# A minibinder against a glycine N-acyltransferase-like protein

The target, a glycine N-acyltransferase-like protein from Panagrolaimus (possibly one domain of it): MSKEQQTQLLNECGNGINLPEGYFFDDISSQSDMDVIIDTWKYGDKSEMKIIEAYIKNMPFSMIRESATEKPVSFEHSDNRGCLAHLFTLEQHRNKGLGSAVEKTICFKLIKNKIIPFKFIEISNSEVLESTLRSKYWTLWENSNGPVCHDWVRAEDKIIA

The starting minibinder, 63 residues long: MKKFIVDLDPTDGDDDDDGVVVNFRREGDDYRARIRYNPKLFTDEQLEVIESNARQALKLLAQ

Folding the sequences together gives this model.
């Protein structure tokens, strides 16, 4: 995210982000909230989950609740790199702009904490990659060889900052 | 008085690198972040972003 993109996001999100009726932003207030978030993260071991809980508690974090149930339905956290991680929306609450709203909110918090938002996008996730590259808030990182790519043990990722 | 120390520790730049990994540790009253990174991936400007972000994250996580 360039300096100009950061300024634009701060200006556009500084008065708050509108949500569809029936949803509101909130902070984690119980272990029940944490359990909902961690249960959507099913590929790590218990030590990794404990580390993720520490990030959610201490790093910039964004969460939306459904008003009817007051349960978390969309969320994203950041890690010890300041990297965005685990953008997730419960299936029955998708396609309402909640994920975009969550991500803008955590980016606002990151920038306020002097952290330049960045994220990794798997090359195989073409829908997310394409929509992110069209975004006015994101810049693909490039070097002399083209887009910055690295191999993960499981998948190849592109770095979006 | 607490110190927040950030060390840049480049890898060999092999194809199997993870790109960027940060490890935090406490050393008495000081806090340290070691950044393992592939030096072939990032421009100097991008490395400045990575280092600055890790320093700010270290401060937040050390609270």

In the starting complex, the binder's helix runs from target Trp141, past Ile116 and Ile115, to Met59 and Tyr55. Its second strand forms backbone hydrogen bonds with target Asn80 and Arg81, and its loops reach the stretch from Asn143 to Trp152.

Every structure and outcome here is a computed view of the interface, not a laboratory result. Each mutant is compared with the parent, the best design so far, and its edits are carried forward only if it is predicted to bind better.

## L41A and F42A

Under L41A and F42A, the interface is predicted to weaken. Binder Phe42 lies against target Trp141, Val148 and Ile159, and alanine reaches none of them. Binder residue 41 loses its backbone hydrogen bond to target Asn143, and the binder settles differently. Lost hydrophobic surface is a likely cause, though the two edits cannot be separated.

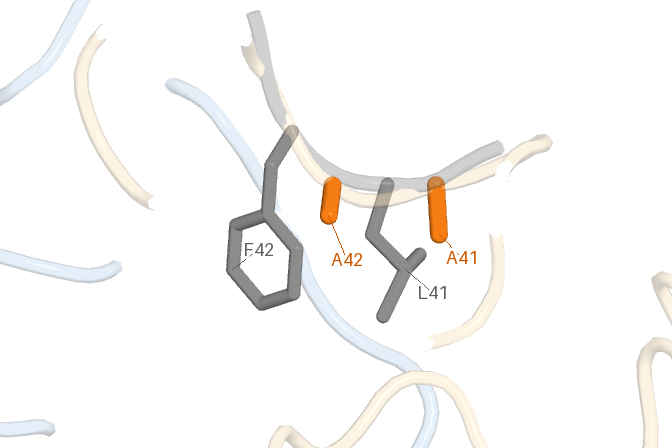
L41A and F42A, with the old binder laid onto the new pose and no target residue near enough to draw; in close-ups, old side chains are gray, new ones orange and target residues blue. Only one of the repeated predictions is pictured each time, with dashes for its possible hydrogen bonds; the text follows the consensus of the predictions, so the two can differ.

## D17G and F24H

D17G with F24H yields a binder predicted to grip far less firmly. Binder loop residue 17 gives up only glancing contacts. On the second strand, Phe24 rests against target Asn80, whereas His24 meets Trp152 in a repositioned complex. Binder Val20 and Val22 lose their backbone bonds to target Arg81 and Asn80, which suggests that the strand has come unmoored.

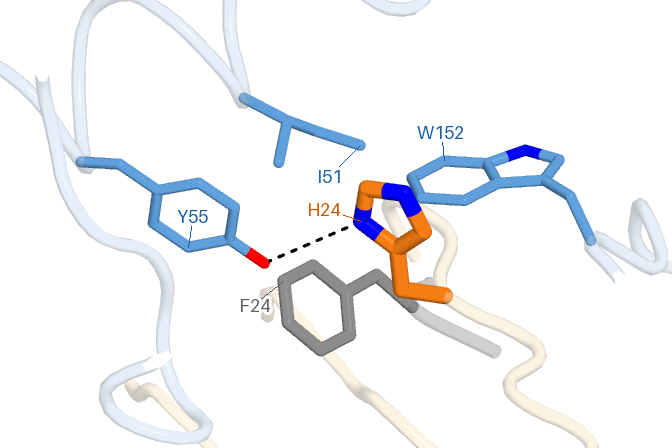
F24H, with the old binder laid onto the new pose, beside target Ile51, Tyr55 and Trp152.

## F24H and N53H

The F24H and N53H changes are expected to hurt binding severely. The mutant cannot be placed reliably on the target. In the parent, helix residue Asn53 touches target Ile115 and hydrogen-bonds to the Ile116 backbone, an arrangement that a ring may not reproduce. F24H, now present in two large losses, is also suspect.

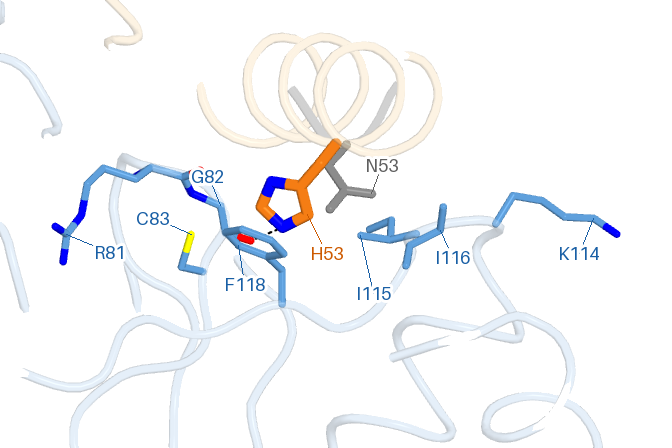
N53H among target Arg81, Gly82, Ile115, Ile116 and Phe118.

## D17A and I50S

For D17A with I50S, the prediction is a large impairment. Binder residue 17 only grazes the target, before and after. In the helix, Ile50 leans on target Trp141, while the small, polar serine makes no lasting contact. Uncovering that indole ring is the more plausible explanation.

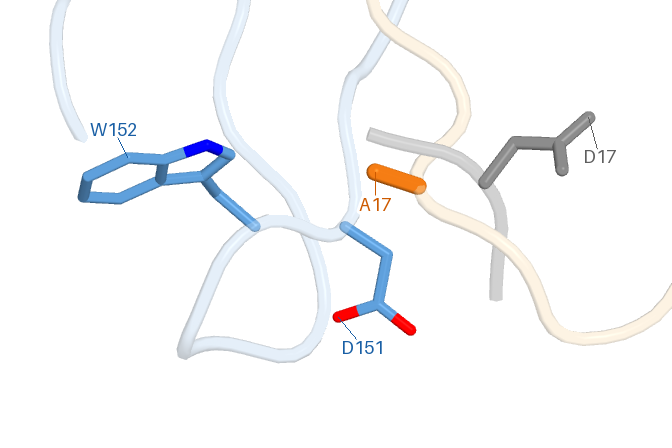
D17A beside target Asp151 and Trp152.

## G19Y and L41W

G19Y and L41W, both in binder loops, are predicted to disfavor binding. Tyr19 reaches target His150 and Ile159, where glycine only brushed His150. Trp41 keeps the backbone bond to target Asn143 and adds Cys149. These gains do not explain the decline, although replacing glycine could strain the loop.

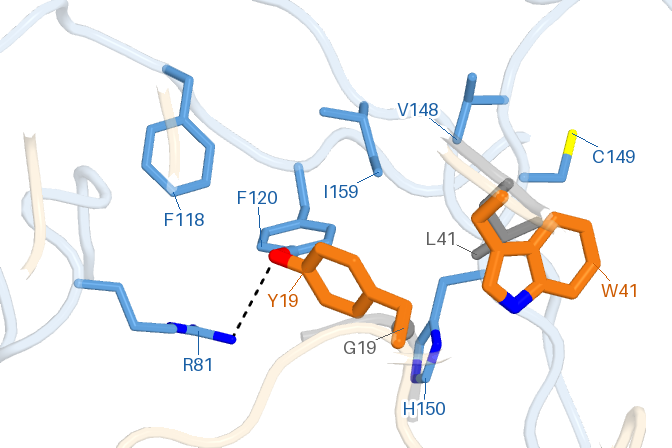
G19Y and L41W near target Phe120, Cys149, His150 and Ile159.

## G19N and Q46G

The binder with G19N and Q46G is predicted to underperform the parent. Asn19 finds target Phe120 and Val153. Binder Gln46, however, covers target Trp141 and hydrogen-bonds to the Glu142 backbone, and glycine keeps only a trace of the ring contact. Binder Ile50 also leaves Trp141. Glycine favors helices poorly and may loosen this region.

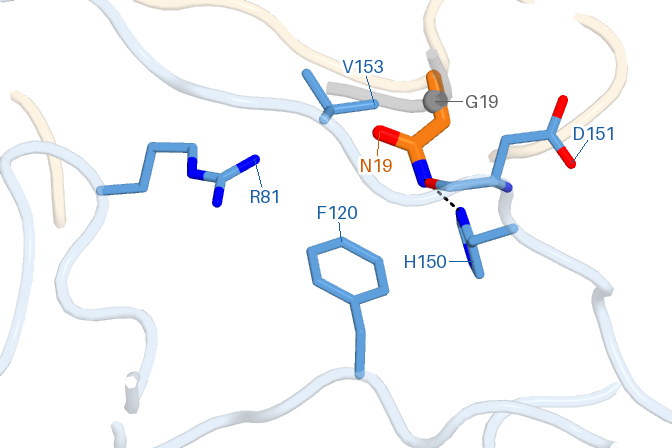
G19N near target Arg81, Phe120, His150 and Val153.

## D15N and Q46I

Under D15N and Q46I, the modelled interface is neither stronger nor weaker. Binder residue 15 loses a faint contact with target Asp151. Ile46 cannot hydrogen-bond to target Glu142 but still covers Trp141, although binder Phe42 slips off that ring. The glutamine's hydrogen bond appears dispensable when a substantial side chain remains.

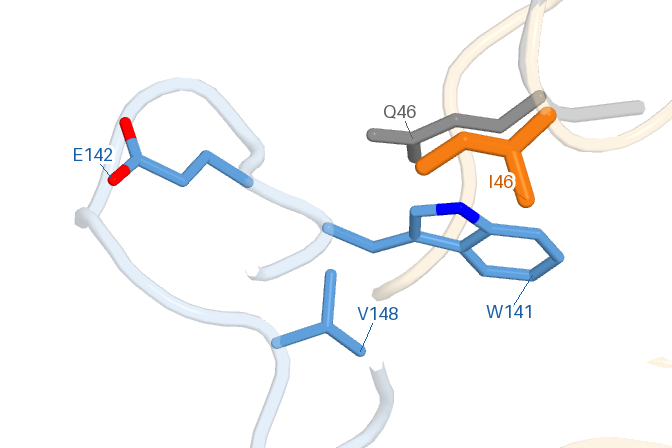
Q46I beside target Trp141, Glu142 and Val148.

## F42V and V49T

F42V with V49T yields a much looser predicted grip. Binder Thr49, similar in shape to valine, retains target Ile116 and Trp141, though it brings a hydroxyl to a nonpolar patch. Val42 loses the phenylalanine's contacts, the binder moves, and its bonds to target Glu142 and Asn143 disappear. As with alanine, a short side chain at 42 seems unable to anchor the loop.

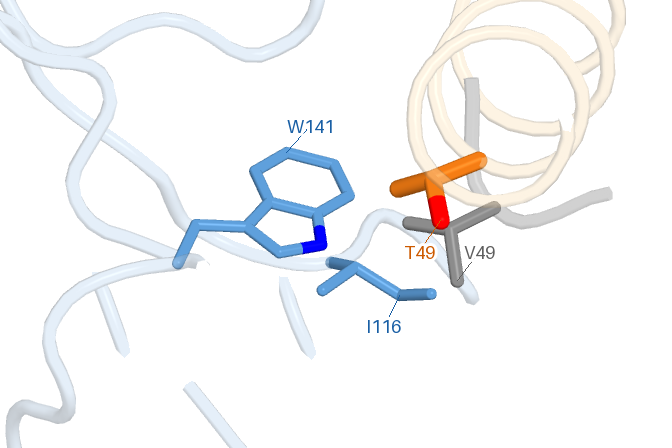
V49T against target Ile116 and Trp141.

## L41F and L60F

The L41F and L60F changes are predicted to hurt binding badly. Binder Phe41 preserves the backbone bond to target Asn143. Near the helix end, binder Leu60 touches target Met59 and Asn113, and phenylalanine adds Pro60 and Ile115. The contacts leave the loss unexplained; touching more residues need not mean fitting better.

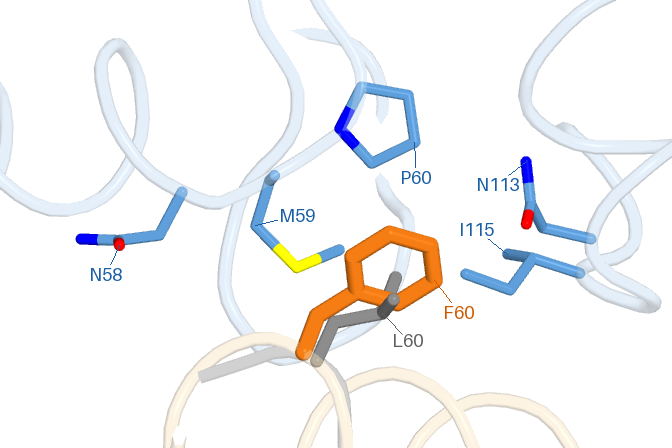
L60F among target Asn58, Met59, Pro60, Asn113 and Ile115.

## F24I and L60F

For F24I with L60F, the prediction is a probable impairment. Binder Ile24 keeps only a glancing contact with target Asn80, and Phe60 again spreads onto target Pro60 and Ile115. Either edit could be responsible, but the recurrence of L60F suggests that a ring fits poorly there.

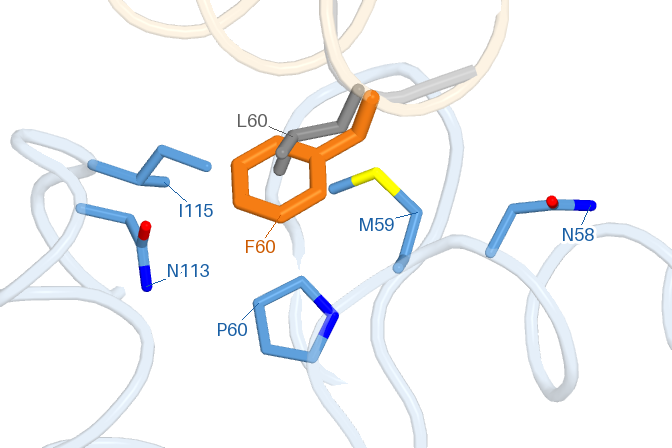
L60F, in the mutant also carrying F24I, near target Met59, Pro60, Asn113 and Ile115.

## D18L and F42W

D18L and F42W, within the binding loops, have a neutral predicted influence. Binder Leu18 retains the contact with target Trp152 and the bond to His150, which uses its backbone. Trp42 keeps target Trp141 and Val148, exchanging Ile159 for Phe120. Unlike alanine and valine, another aromatic residue appears able to fill this space.

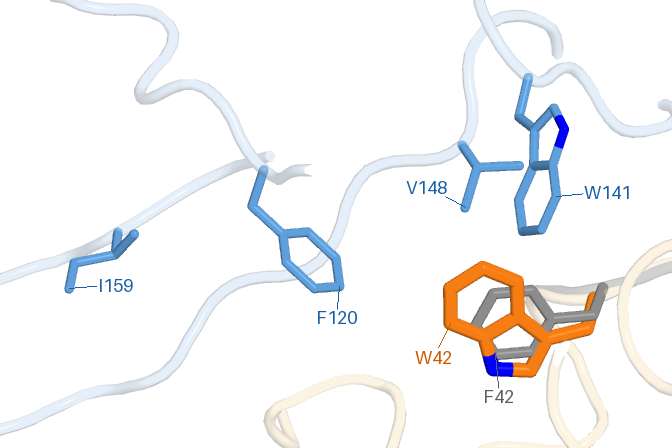
F42W among target Phe120, Trp141, Val148 and Ile159.

## N53W and Q56E

The binder with N53W and Q56E is expected to fall far short of the parent. No dependable bound arrangement emerges. Tryptophan replaces the small amide that bonds to the target's Ile116 backbone, while glutamate puts a charge where binder Gln56 meets target Lys114 and Ile115. Together with N53H, this suggests little room for a ring at 53, though neither edit appears alone.

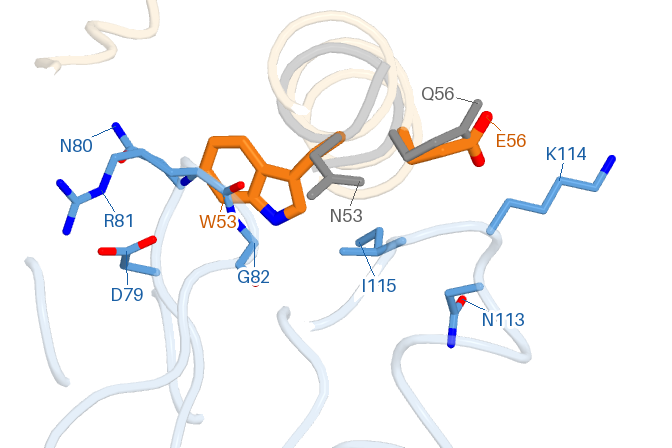
N53W and Q56E, laid onto the parent's pose, near target Asn80, Arg81, Lys114 and Ile115.

## Q46H and I50F

Under Q46H and I50F, the interface is predicted to strengthen. Binder His46 stays on target Trp141 without the bond to Glu142. Phe50 also keeps Trp141 and extends to Phe118, plausibly filling an aromatic patch that isoleucine only partly covers. Binder Asn53 gains a bond to the target's Arg81 backbone, and Leu61 reaches target Asn58. The credit belongs to the pair, and this mutant becomes the parent.

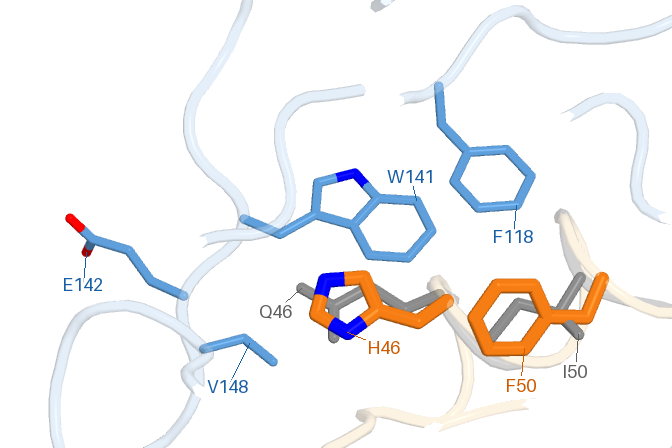
Q46H and I50F beside target Phe118, Trp141, Glu142 and Val148.

## L60F and L61D

L60F with L61D yields a binder predicted to hold far less firmly. Binder Leu61 nestles among target Tyr55, Asn58, Met59 and Asn80, and aspartate abandons them all, probably because a carboxylate is costly to bury. Phe60 loses target Met59, and binder Val22 and Ala57 no longer rest against Asn80.

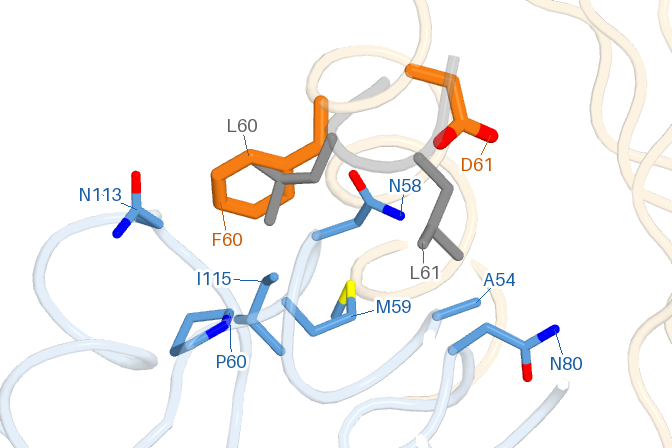
L60F and L61D near target Asn58, Met59, Pro60, Asn80 and Ile115.

## F42Y and L61F

The F42Y and L61F changes are predicted to help binding. Binder Tyr42 keeps target Trp141 and Val148, and Phe61 keeps Tyr55, Asn58 and Met59; they lose Ile159 and Asn80, respectively. No new partner explains the gain, though a broad ring may suit the tyrosine and methionine surface. Both edits pass into the new parent.

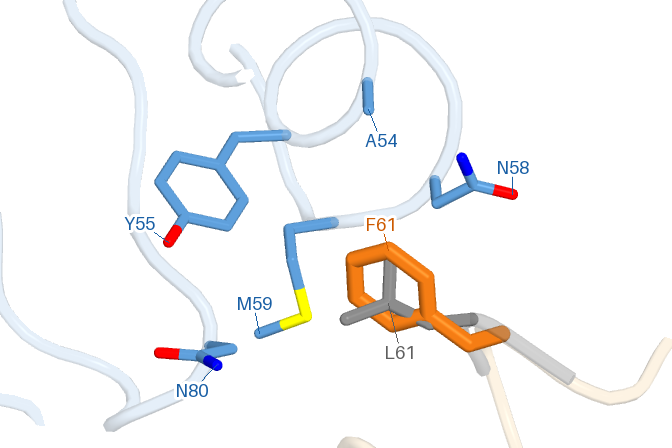
L61F among target Ala54, Tyr55, Asn58, Met59 and Asn80.

## F24M and I35V

For F24M with I35V, the prediction is a probable wash. Binder Met24 maintains the contact with target Asn80, which histidine and isoleucine did not hold well, so a long nonpolar side chain may suffice. Binder residue 35, on the third strand, stays clear of the target in both forms.

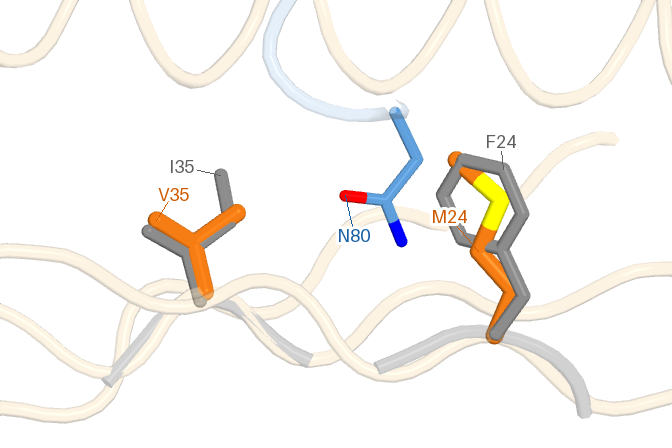
F24M and I35V, with target Asn80.

## D17N and V22L

D17N and V22L, within the binding region, are predicted to disfavor binding. Binder Asn17 makes firmer contact with target Trp152. Leu22 keeps valine's backbone bond to target Asn80 and its contacts with Asn80 and Arg81, but binder Ala57 loses Asn80. The longer leucine may nudge the helix away, though the evidence is thin.

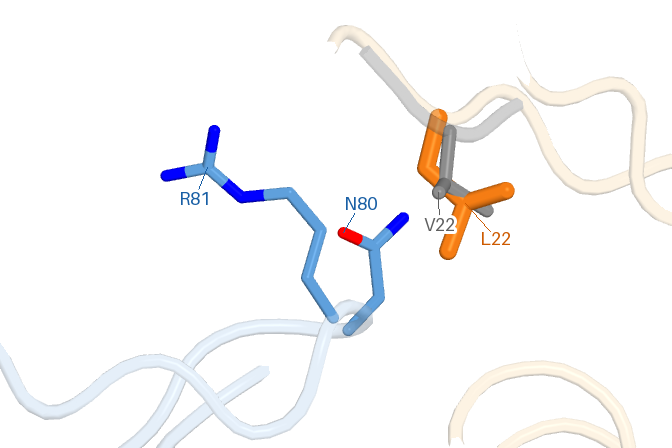
V22L beside target Asn80 and Arg81.

## I5F and D17P

The binder with I5F and D17P is predicted to outbind the parent. Residue 5, on its first strand, remains away from the target. Pro17 settles against target Trp152, and binder Leu41 gains Val148. Asn17 also reached Trp152, so proline's stiffening of the loop may matter more than contact alone, though Phe5 could contribute through the fold. Both edits are kept.

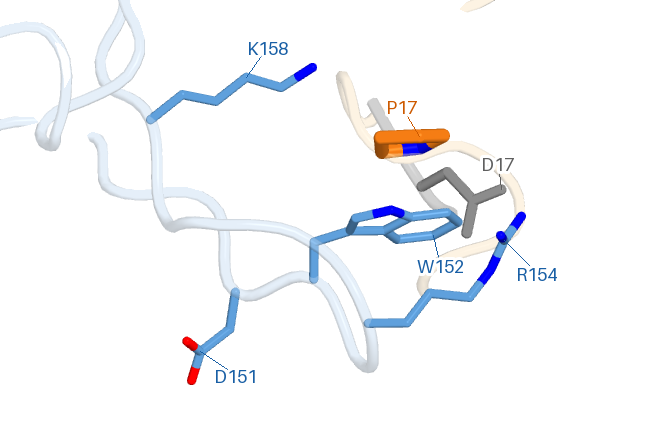
D17P near target Asp151, Trp152, Arg154 and Lys158.

## What the target wants from a binder

The best design carries I5F, D17P, F42Y, Q46H, I50F and L61F, and is predicted to bind far better than the start: MKKFFVDLDPTDGDDDPDGVVVNFRREGDDYRARIRYNPKLYTDEHLEVFESNARQALKLFAQ

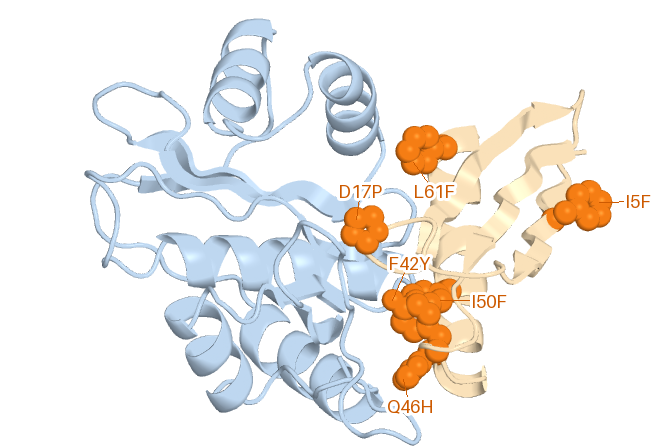
The final complex, with the target pale blue, the binder pale orange and side chains that differ from the start as orange spheres.

The predictions favor a well-covered target Trp141, with the caution that every edit was made in a pair. Around it, the binder does best with an aromatic residue at 42, a substantial side chain at 46, valine at 49 and phenylalanine at 50, which also reaches target Phe118. In the final model, binder Tyr42 also hydrogen-bonds to target His150, and His46 to the Glu142 backbone.

Further along the helix, they favor the compact Asn53, bonded to the backbones of target Arg81 and Ile116. Near target Met59, leucine suits binder position 60 and a large nonpolar residue suits 61.

On the second strand, binder Val20 and Val22 supply backbone bonds to target Arg81 and Asn80, supported by phenylalanine or methionine at 24. In the preceding loop, Pro17 lies against target Trp152, and Asp18 forms modelled salt bridges with target Arg81 and Lys158, although leucine was tolerated there in an earlier parent.

The predictions argue against small side chains at binder positions 42, 46 and 50, histidine at 24, rings at 41, 53 or 60, aspartate at 61, and replacing Gly19. Added bulk appears to pay only where the target offers a matching surface.